# Designing a nanobody against a DUF5069 protein

The target is a bacterial DUF5069 domain-containing protein, and the sequence used here may be just one domain of it.

Target sequence: MDLRTSRPRSPYATVGGIRFLPRTIDKMRAHLSGTAGDYVAHTGASRTIFRLFGISSGTFEEIVKANQTDEEILVALMGVKKLTPAEIDRFSNGLFMRVACWWLRNDCDPS

Starting nanobody: QVQLQESGGGLVMTGGSLRLSCAVSGRTSSTGFYAWFRQAPGKEREFVSGMFPFDDKTYSADSVKDRFTISRDKTKNTVYLQMNSLKPEDTAVYYCAAMGLSGYDSDDLEGLFQYWGQGTQVTVSS

Co-folded model of the target and the binder:
């Protein structure tokens, strides 16, 4: 993915019910390809995903590097820390995520 | 540029009420989410209540959820915090804050807010 000429997925998008995860994956994929532009994959709001799974940004990078699909990445993440539906709901529908998604609502791929 | 100015703080007895006001001036069309934060002596600043400009939905910390109400008067560019049933634990400096449309990337809620008032002291005596 080339984020110098396109935008990542919506912050509201989910994989496995986990909001923000598709956007975080897009930024990391662009980083791995050297095409992140002004997007930062290892810091900022992306750190909430790393914290949710109890991993470093470097571990997230290796998981994204080793897997081709969002679903494979989610399986790998759940292999590190399995999240309950309640934990997913608290993360995806919590106050931080609602405010962050509103902030980023227009900085995304329209599709 | 946006400026925020709080008012309405003061000394109040336990069980009393106060209404804080936050006058918003400058390029108000460049702000979105409005919030109140507070900081008690020796503690980190914490979220109290917030609201989006585009719907009636509000958010409050669990400790104040049934006692404090945030609201906005768009014609006066003013954000309010109605504080009822006040407790000594509510003693703090209260800050009005606003997110800008180009806010800061952050992994915590406080860090998303670009604009801050100077704060107003609320003291709840027993």
């Amino acid at each position: 993915m080339d984020l110098r000429t396109s935008r990542p997925r919506s912050p509201y998008a989910t994989v496995g019910g986990i909001r923000f995860l598709p956007r975080t994956i897009d930024k990391m994929r662009a980083h791995l390809s050297g095409t992140a532009g002004d997007y930062v994959a290892h810091t900022g709001a992306s750190r909430t995903i790393f914290r949710l799974f109890g991993i470093s940004s470097g571990t997230f990078e290796e998981i994204v590097k080793a897997n081709q699909t969002d679903e494979e990445i989610l399986v790998a993440l759940m292999g590190v820390k399995k999240l309950t539906p309640a934990e997913i709901d608290r993360f995806s529908n919590g106050l931080f995520m609602r405010v962050a998604c509103w902030w980023l609502r227009n900085d995304c791929d329209p599709s | 540029q946006v400026q925020l100015q709080e008012s309405g703080g003061g000394l109040v007895m336990t069980g009393g009420s106060l209404r804080l006001s936050c006058a918003v001036s400058g390029r108000t069309s460049s702000t979105g989410f409005y919030a109140w934060f507070r900081q008690a002596p020796g503690k980190e600043r914490e979220f109290v209540s917030g609201m989006f400009p585009f719907d009636d939905k509000t958010y409050s910390a669990d400790s104040v959820k049934d006692r404090f109400t945030i609201s906005r008067d768009k014609t006066k560019n003013t954000v309010y915090l109605q504080m009822n049933s006040l407790k000594p634990e509510d003693t703090a400096v209260y800050y009005c804050a606003a997110m800008g449309l180009s806010g800061y990337d952050s992994d915590d809620l406080e860090g998303l807010f670009q604009y801050w008032g100077q704060g107003t002291q609320v003291t709840v005596s027993s």

The target's site is mostly helical. L95, F96, V99, A100, W102, W103 and L104 form a hydrophobic surface bordered by R98. A more polar part comprises G44, A45, T48 and the positively charged K27, R47 and R51. Numbering is sequential along each chain and follows no antibody scheme.

The starting binder covers the hydrophobic surface with F33 from CDR1, F47 from the framework, F52, P53, F54 and Y59 from CDR2, and M99, L109 and L112 from CDR3. Its CDR3 residues D105, S106 and D107 meet the polar part.

Each round makes one or two swaps in the binder and compares the result with the baseline, the best design so far. All structures and outcomes come from computation, and none has been measured in an experiment.

## Round 1: S106R

What happens when arginine replaces this CDR3 serine?

Prediction: S106R is a large predicted loss. The serine shares a backbone-to-backbone hydrogen bond with target A45, whereas the variant cannot be placed reliably on the target. A long, positive side chain may fit poorly where two backbones meet in an already positive region.

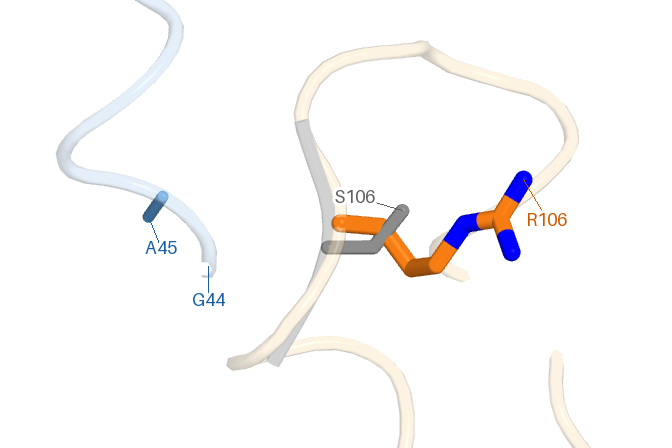
S106R beside target G44 and A45, with the old side chain gray, the new one orange and target residues blue. Each close-up shows one of several predicted models, with close polar atoms joined by dashes; the text counts only contacts that most of the models share.

## Round 2: T31I and L101P

How does the binder fare with isoleucine in CDR1 and proline in CDR3?

Prediction: With T31I and L101P, it outperforms the baseline in silico, and both swaps carry forward. I31 grazes target W102, where threonine has no lasting contact, and position 101 only brushes target W103 before and after. Binder F33 gains packing on target L95, as does binder F52 on target R98. The benefit may be indirect, and neither swap can claim it alone.

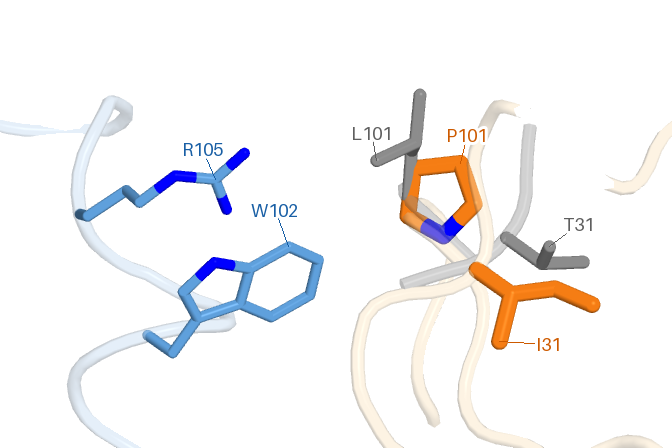
T31I and L101P with target W102 and R105.

## Round 3: D105S

Can serine stand in for this CDR3 aspartate?

Prediction: D105S is predicted to be very harmful. The aspartate lies against target G44 and W103 and hydrogen-bonds to the backbone of target A45. With serine, no convincing complex emerges, perhaps because the shorter, neutral side chain cannot anchor the loop.

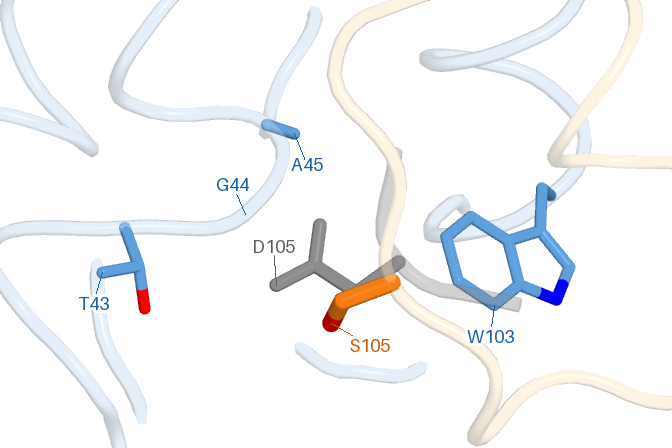
D105S among target T43, G44, A45 and W103.

## Round 4: F54D

What follows from trading an aromatic ring in CDR2 for an acid?

Prediction: F54D brings a predicted gain and joins the baseline. Phenylalanine rests on target W102, which aspartate hardly reaches, while binder Y59 gains a hydrogen bond to target R98. The ring seems dispensable, and negative charge may suit a loop that faces this arginine.

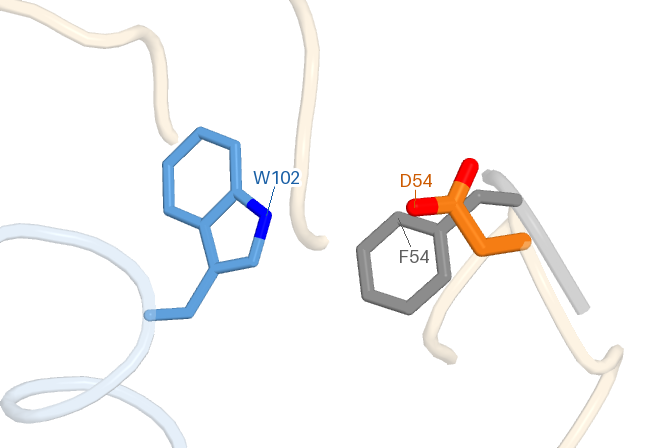
F54D beside target W102.

## Round 5: D107K and L109V

How does CDR3 respond to a reversed charge and a shorter hydrophobic side chain?

Prediction: D107K with L109V underperforms badly in silico, leaving no dependable binding arrangement. In the baseline, D107 forms salt bridges with target R47 and R51, and L109 sits against target L95, F96 and V99. Lysine probably turns attraction into repulsion, and valine may reach less far, but the two effects cannot be separated.

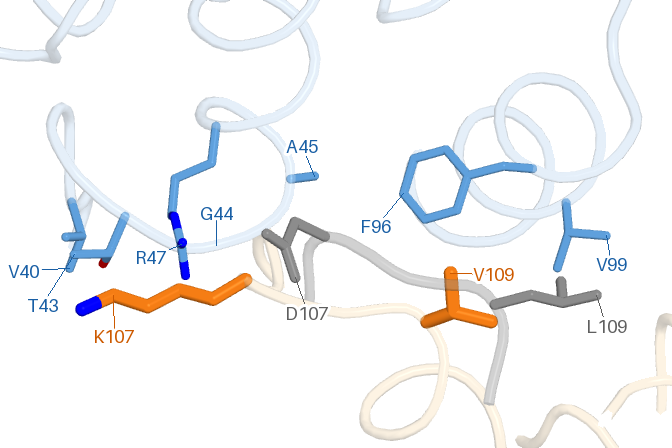
D107K and L109V laid onto the baseline's pose, near target A45, R47, F96 and V99.

## Round 6: G100M and Y104W

What does extra bulk do at these CDR3 positions?

Prediction: G100M and Y104W together cause a large predicted loss. Binder G100 skims target W102 and W103, and binder Y104 skims the latter. The variant finds no trustworthy placement. Crowding or a changed loop shape is plausible, and either swap could be responsible.

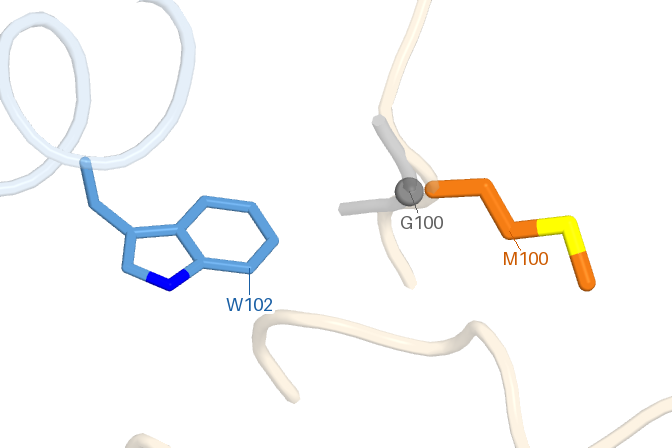
G100M beside target W102.

## Round 7: D108S and L112F

What if CDR3 gives up an acid and acquires a ring?

Prediction: D108S with L112F is predicted to be helpful, and both enter the baseline. Position 108 stays at the fringe of target F96, while F112 covers target F96, V99, A100 and W103, as leucine does. The backbones of binder P101 and S102 take over from binder G103 in hydrogen-bonding to target W103. Phenylalanine may fill this aromatic patch better, though its contribution is not isolated.

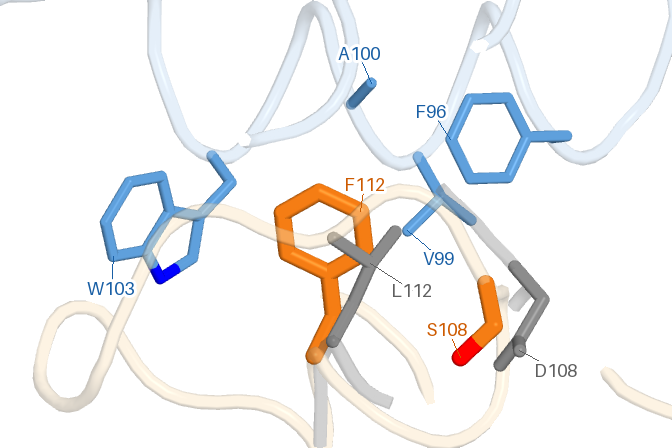
D108S and L112F with target F96, V99, A100 and W103.

## Round 8: S106Y

How does tyrosine compare with serine here in CDR3?

Prediction: S106Y underperforms by a wide margin in silico. Tyrosine keeps the backbone bond to target A45 and adds packing on target W103. Contacts with that tryptophan rearrange: binder S102 and Y104 gain them, while binder P101 loses its hydrogen bond and binder D105 its packing. The ring may distort the loop, at a cost that a new salt bridge from D105 to target K27 does not repay.

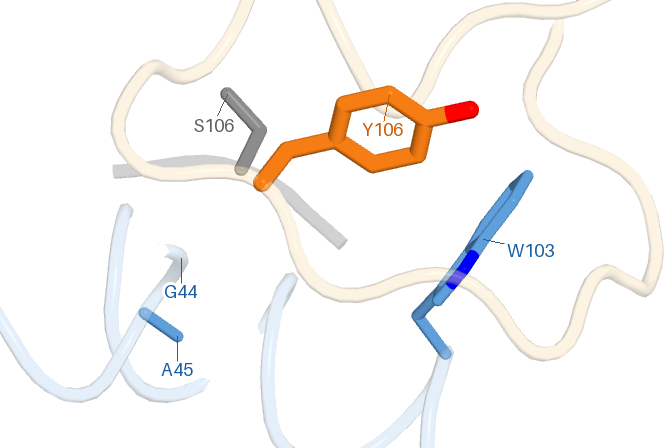
S106Y with target G44, A45 and W103.

## Round 9: S106N

What about asparagine, a polar residue of moderate size?

Prediction: S106N gives a large predicted loss. The backbone bond to target A45 survives, but binder P101 and D105 lose contacts with target W103, and binder F52 comes off target L95. Even modest extra bulk here appears to unsettle the interface.

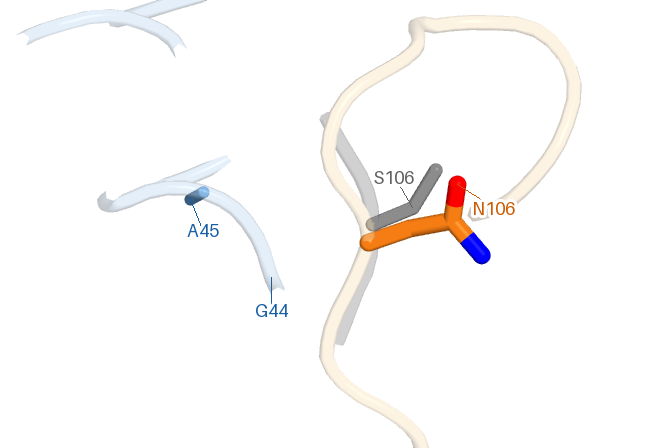
S106N beside target G44 and A45.

## Round 10: G32H and D105R

What is the effect of histidine in CDR1 together with arginine in CDR3?

Prediction: G32H with D105R is predicted to be severely harmful, and the binder's position becomes uncertain. In the baseline, G32 only brushes target W102, whereas D105 contacts target G44 and W103 and bonds to the target's A45 backbone. Round 3 suggests that replacing the aspartate could suffice, although histidine may contribute.

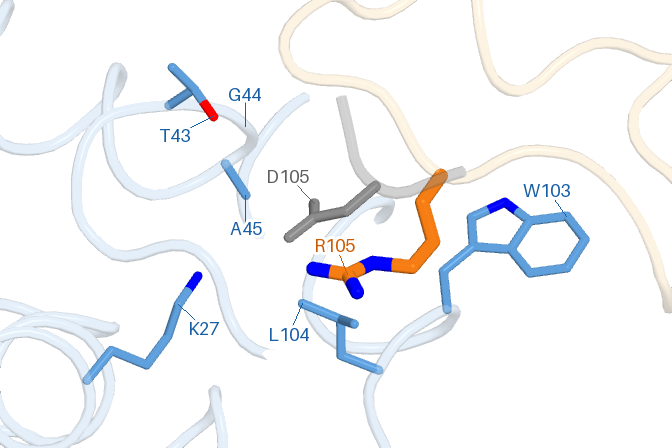
D105R among target K27, G44, A45, W103 and L104.

## Round 11: Y59S

Can a small hydroxyl side chain do the job of this CDR2 tyrosine?

Prediction: Y59S is a predicted loss. Serine still touches target L95 but lacks tyrosine's hydrogen bond to target R98, and binder S102 loses its backbone bond to target W103. Tyrosine's length probably matters for delivering the hydroxyl to the arginine.

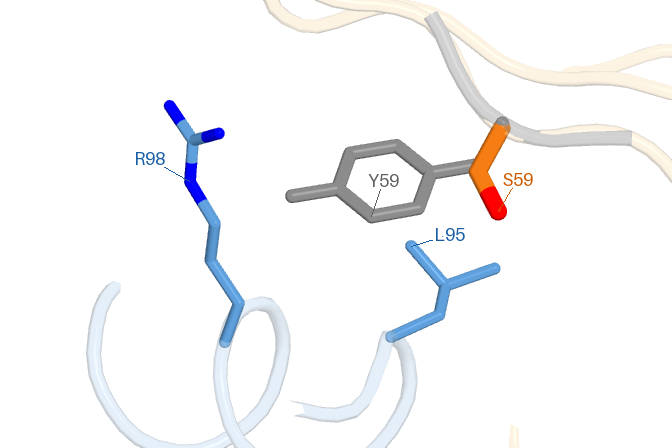
Y59S with target L95 and R98.

## Round 12: S106A

What happens if this CDR3 serine sheds only its hydroxyl?

Prediction: S106A underperforms in silico, though less severely than the larger replacements. The backbone bond to target A45 remains, and the contacts do not explain the decline. Taken together, the variants suggest that small size matters and that the hydroxyl adds something, perhaps support for the loop.

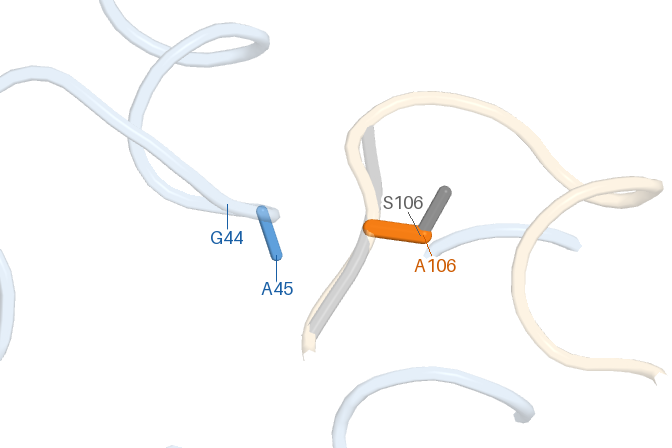
S106A beside target G44 and A45.

## Round 13: F52Y and D54R

How does CDR2 take an added hydroxyl and a positive charge?

Prediction: A large predicted loss follows F52Y and D54R. Position 52 leaves target L95, R98 and V99 for target W102, while position 54 loses its faint contact with that tryptophan. The baseline's salt bridge between binder D55 and target R98 also breaks, and new contacts elsewhere do not compensate. Repulsion from that target arginine or a displaced ring could each contribute.

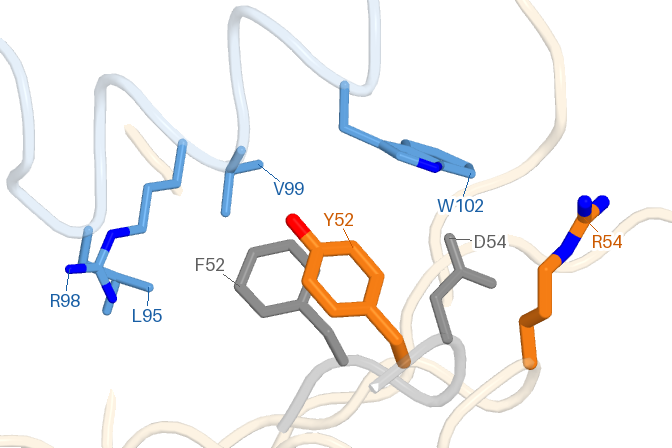
F52Y and D54R with target L95, R98, V99 and W102.

## Round 14: G32A and S108V

What do small hydrophobic side chains do at the edge of the interface?

Prediction: G32A with S108V is predicted to be very harmful. In CDR1, alanine presses on target W102, which glycine only grazes. In CDR3, position 108 stays marginal to target F96. Binder F52 loses its packing on target V99, and binder P101 and S102 lose their backbone bonds to target W103, suggesting that one or both swaps shift the loops.

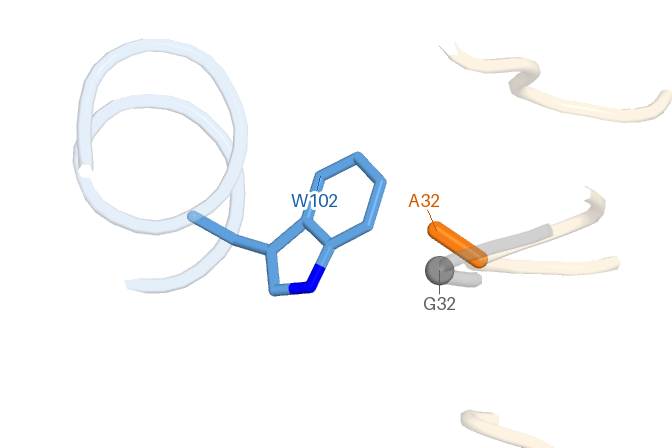
G32A beside target W102.

## Round 15: F33L and F112M

Can leucine and methionine replace phenylalanines in CDR1 and CDR3?

Prediction: The F33L and F112M variant strongly underperforms in silico. L33 keeps target V99 but lets go of target L95, while M112 reaches the same residues as the ring it replaces. Backbone bonding to target W103 reverts from binder P101 and S102 to binder G103. Flat, rigid rings may fit this surface better, though the loss cannot be assigned to either position.

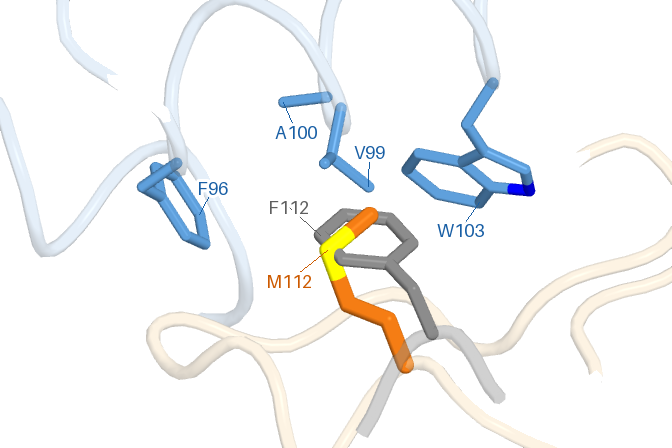
F112M with target F96, V99, A100 and W103.

## Round 16: I31N

What comes of making this CDR1 position polar?

Prediction: I31N is predicted to be harmful. Asparagine packs against target W102, which isoleucine scarcely meets, and binder F52 and P53 join it there. Meanwhile, binder F33 and F52 lose their packing on target L95. Leaning toward the tryptophan at the leucine's expense appears to be a poor trade.

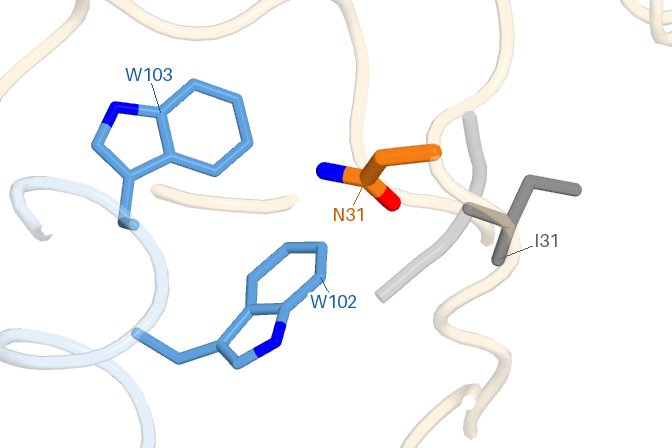
I31N with target W102 and W103.

## Round 17: F33Y and L109T

How do hydroxyl groups fare at these CDR1 and CDR3 positions?

Prediction: F33Y with L109T produces a large predicted loss, with no credible complex to inspect. Both original residues lie against target L95 and V99. Burying a hydroxyl on that nonpolar surface is probably costly, but neither swap is tested alone.

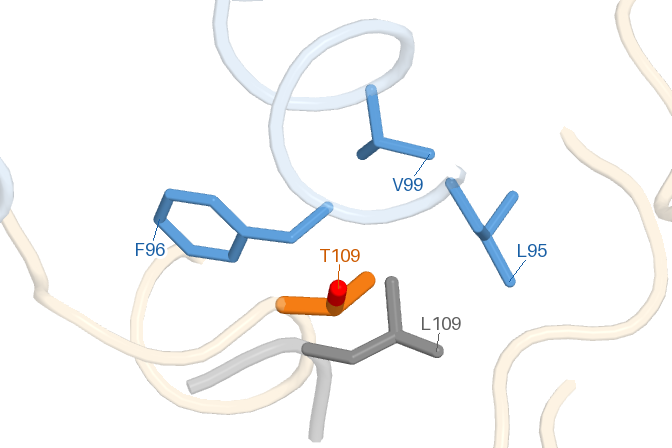
L109T with target L95, F96 and V99.

## Round 18: F113M

Does it matter if methionine replaces this CDR3 phenylalanine?

Prediction: F113M is a predicted gain and is carried forward. Neither residue has a persistent contact with the target. However, binder D105 now packs against target L104, and binder L109 against target F96, while binder P101 loses its backbone bond to target W103. The effect is presumably indirect, through the way CDR3 settles.

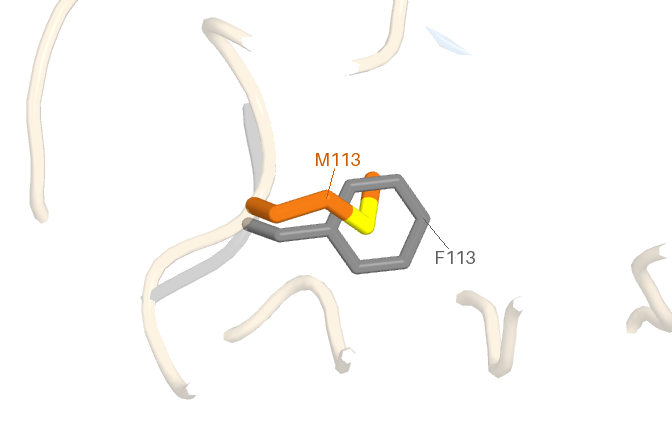
F113M, with no target residue close enough to be drawn.

## Round 19: D105Y

What happens when tyrosine takes this CDR3 aspartate's place?

Prediction: D105Y underperforms the baseline in silico. Tyrosine keeps contact with target G44 and L104, spreads onto target F20, A45, A100 and W103, and hydrogen-bonds to target T48. Yet the bonds from binder positions 105 and 106 to the target's A45 backbone vanish, as does the one from binder G100 to target W103. These hydrogen bonds seem worth more than the broader packing.

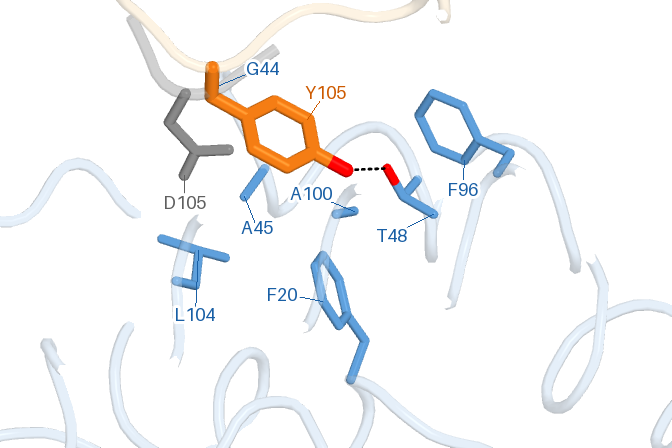
D105Y among target F20, G44, A45, T48, A100 and L104.

## The final design

The best design overall comes from round 18 and carries T31I, F54D, L101P, D108S, L112F and F113M. It far outperforms the starting nanobody in silico, and its interface is modelled with confidence.

Final sequence: QVQLQESGGGLVMTGGSLRLSCAVSGRTSSIGFYAWFRQAPGKEREFVSGMFPDDDKTYSADSVKDRFTISRDKTKNTVYLQMNSLKPEDTAVYYCAAMGPSGYDSDSLEGFMQYWGQGTQVTVSS

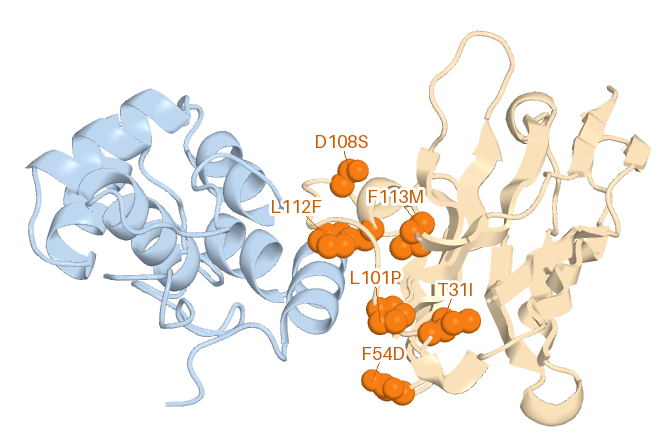
The whole final complex, with the target pale blue, the binder pale orange and side chains that differ from the start as orange spheres.

## What this target wants from a binder

The predictions favor hydrophobic cover over target L95, F96, V99, A100 and W103, supplied by binder F33, F47, F52, M99, L109 and F112. Aromatic rings without hydroxyls appear to suit binder positions 33, 52 and 112, and leucine appears to suit 109, although all that evidence comes from paired swaps.

At the polar part of the site, they favor keeping binder D105, S106 and D107. The first two hold the backbone of target A45, and each does better than every replacement tried. The third pairs its negative charge with target R47 and R51. Around target R98, the favored arrangement is an acidic CDR2, with binder D54, a salt bridge from D55 and a hydrogen bond from the long side chain of Y59.

The predictions argue against bulk at binder position 106 and, less directly, against enlarging binder G32 or G100 or placing positive charge at binder positions 54, 105 and 107. Extra packing on target W102 does not accompany any gain, and broader contact is disfavored when it costs the hydrogen bonds to target A45. Positions just off the interface, such as binder 113, are worth varying while those anchors stay in place.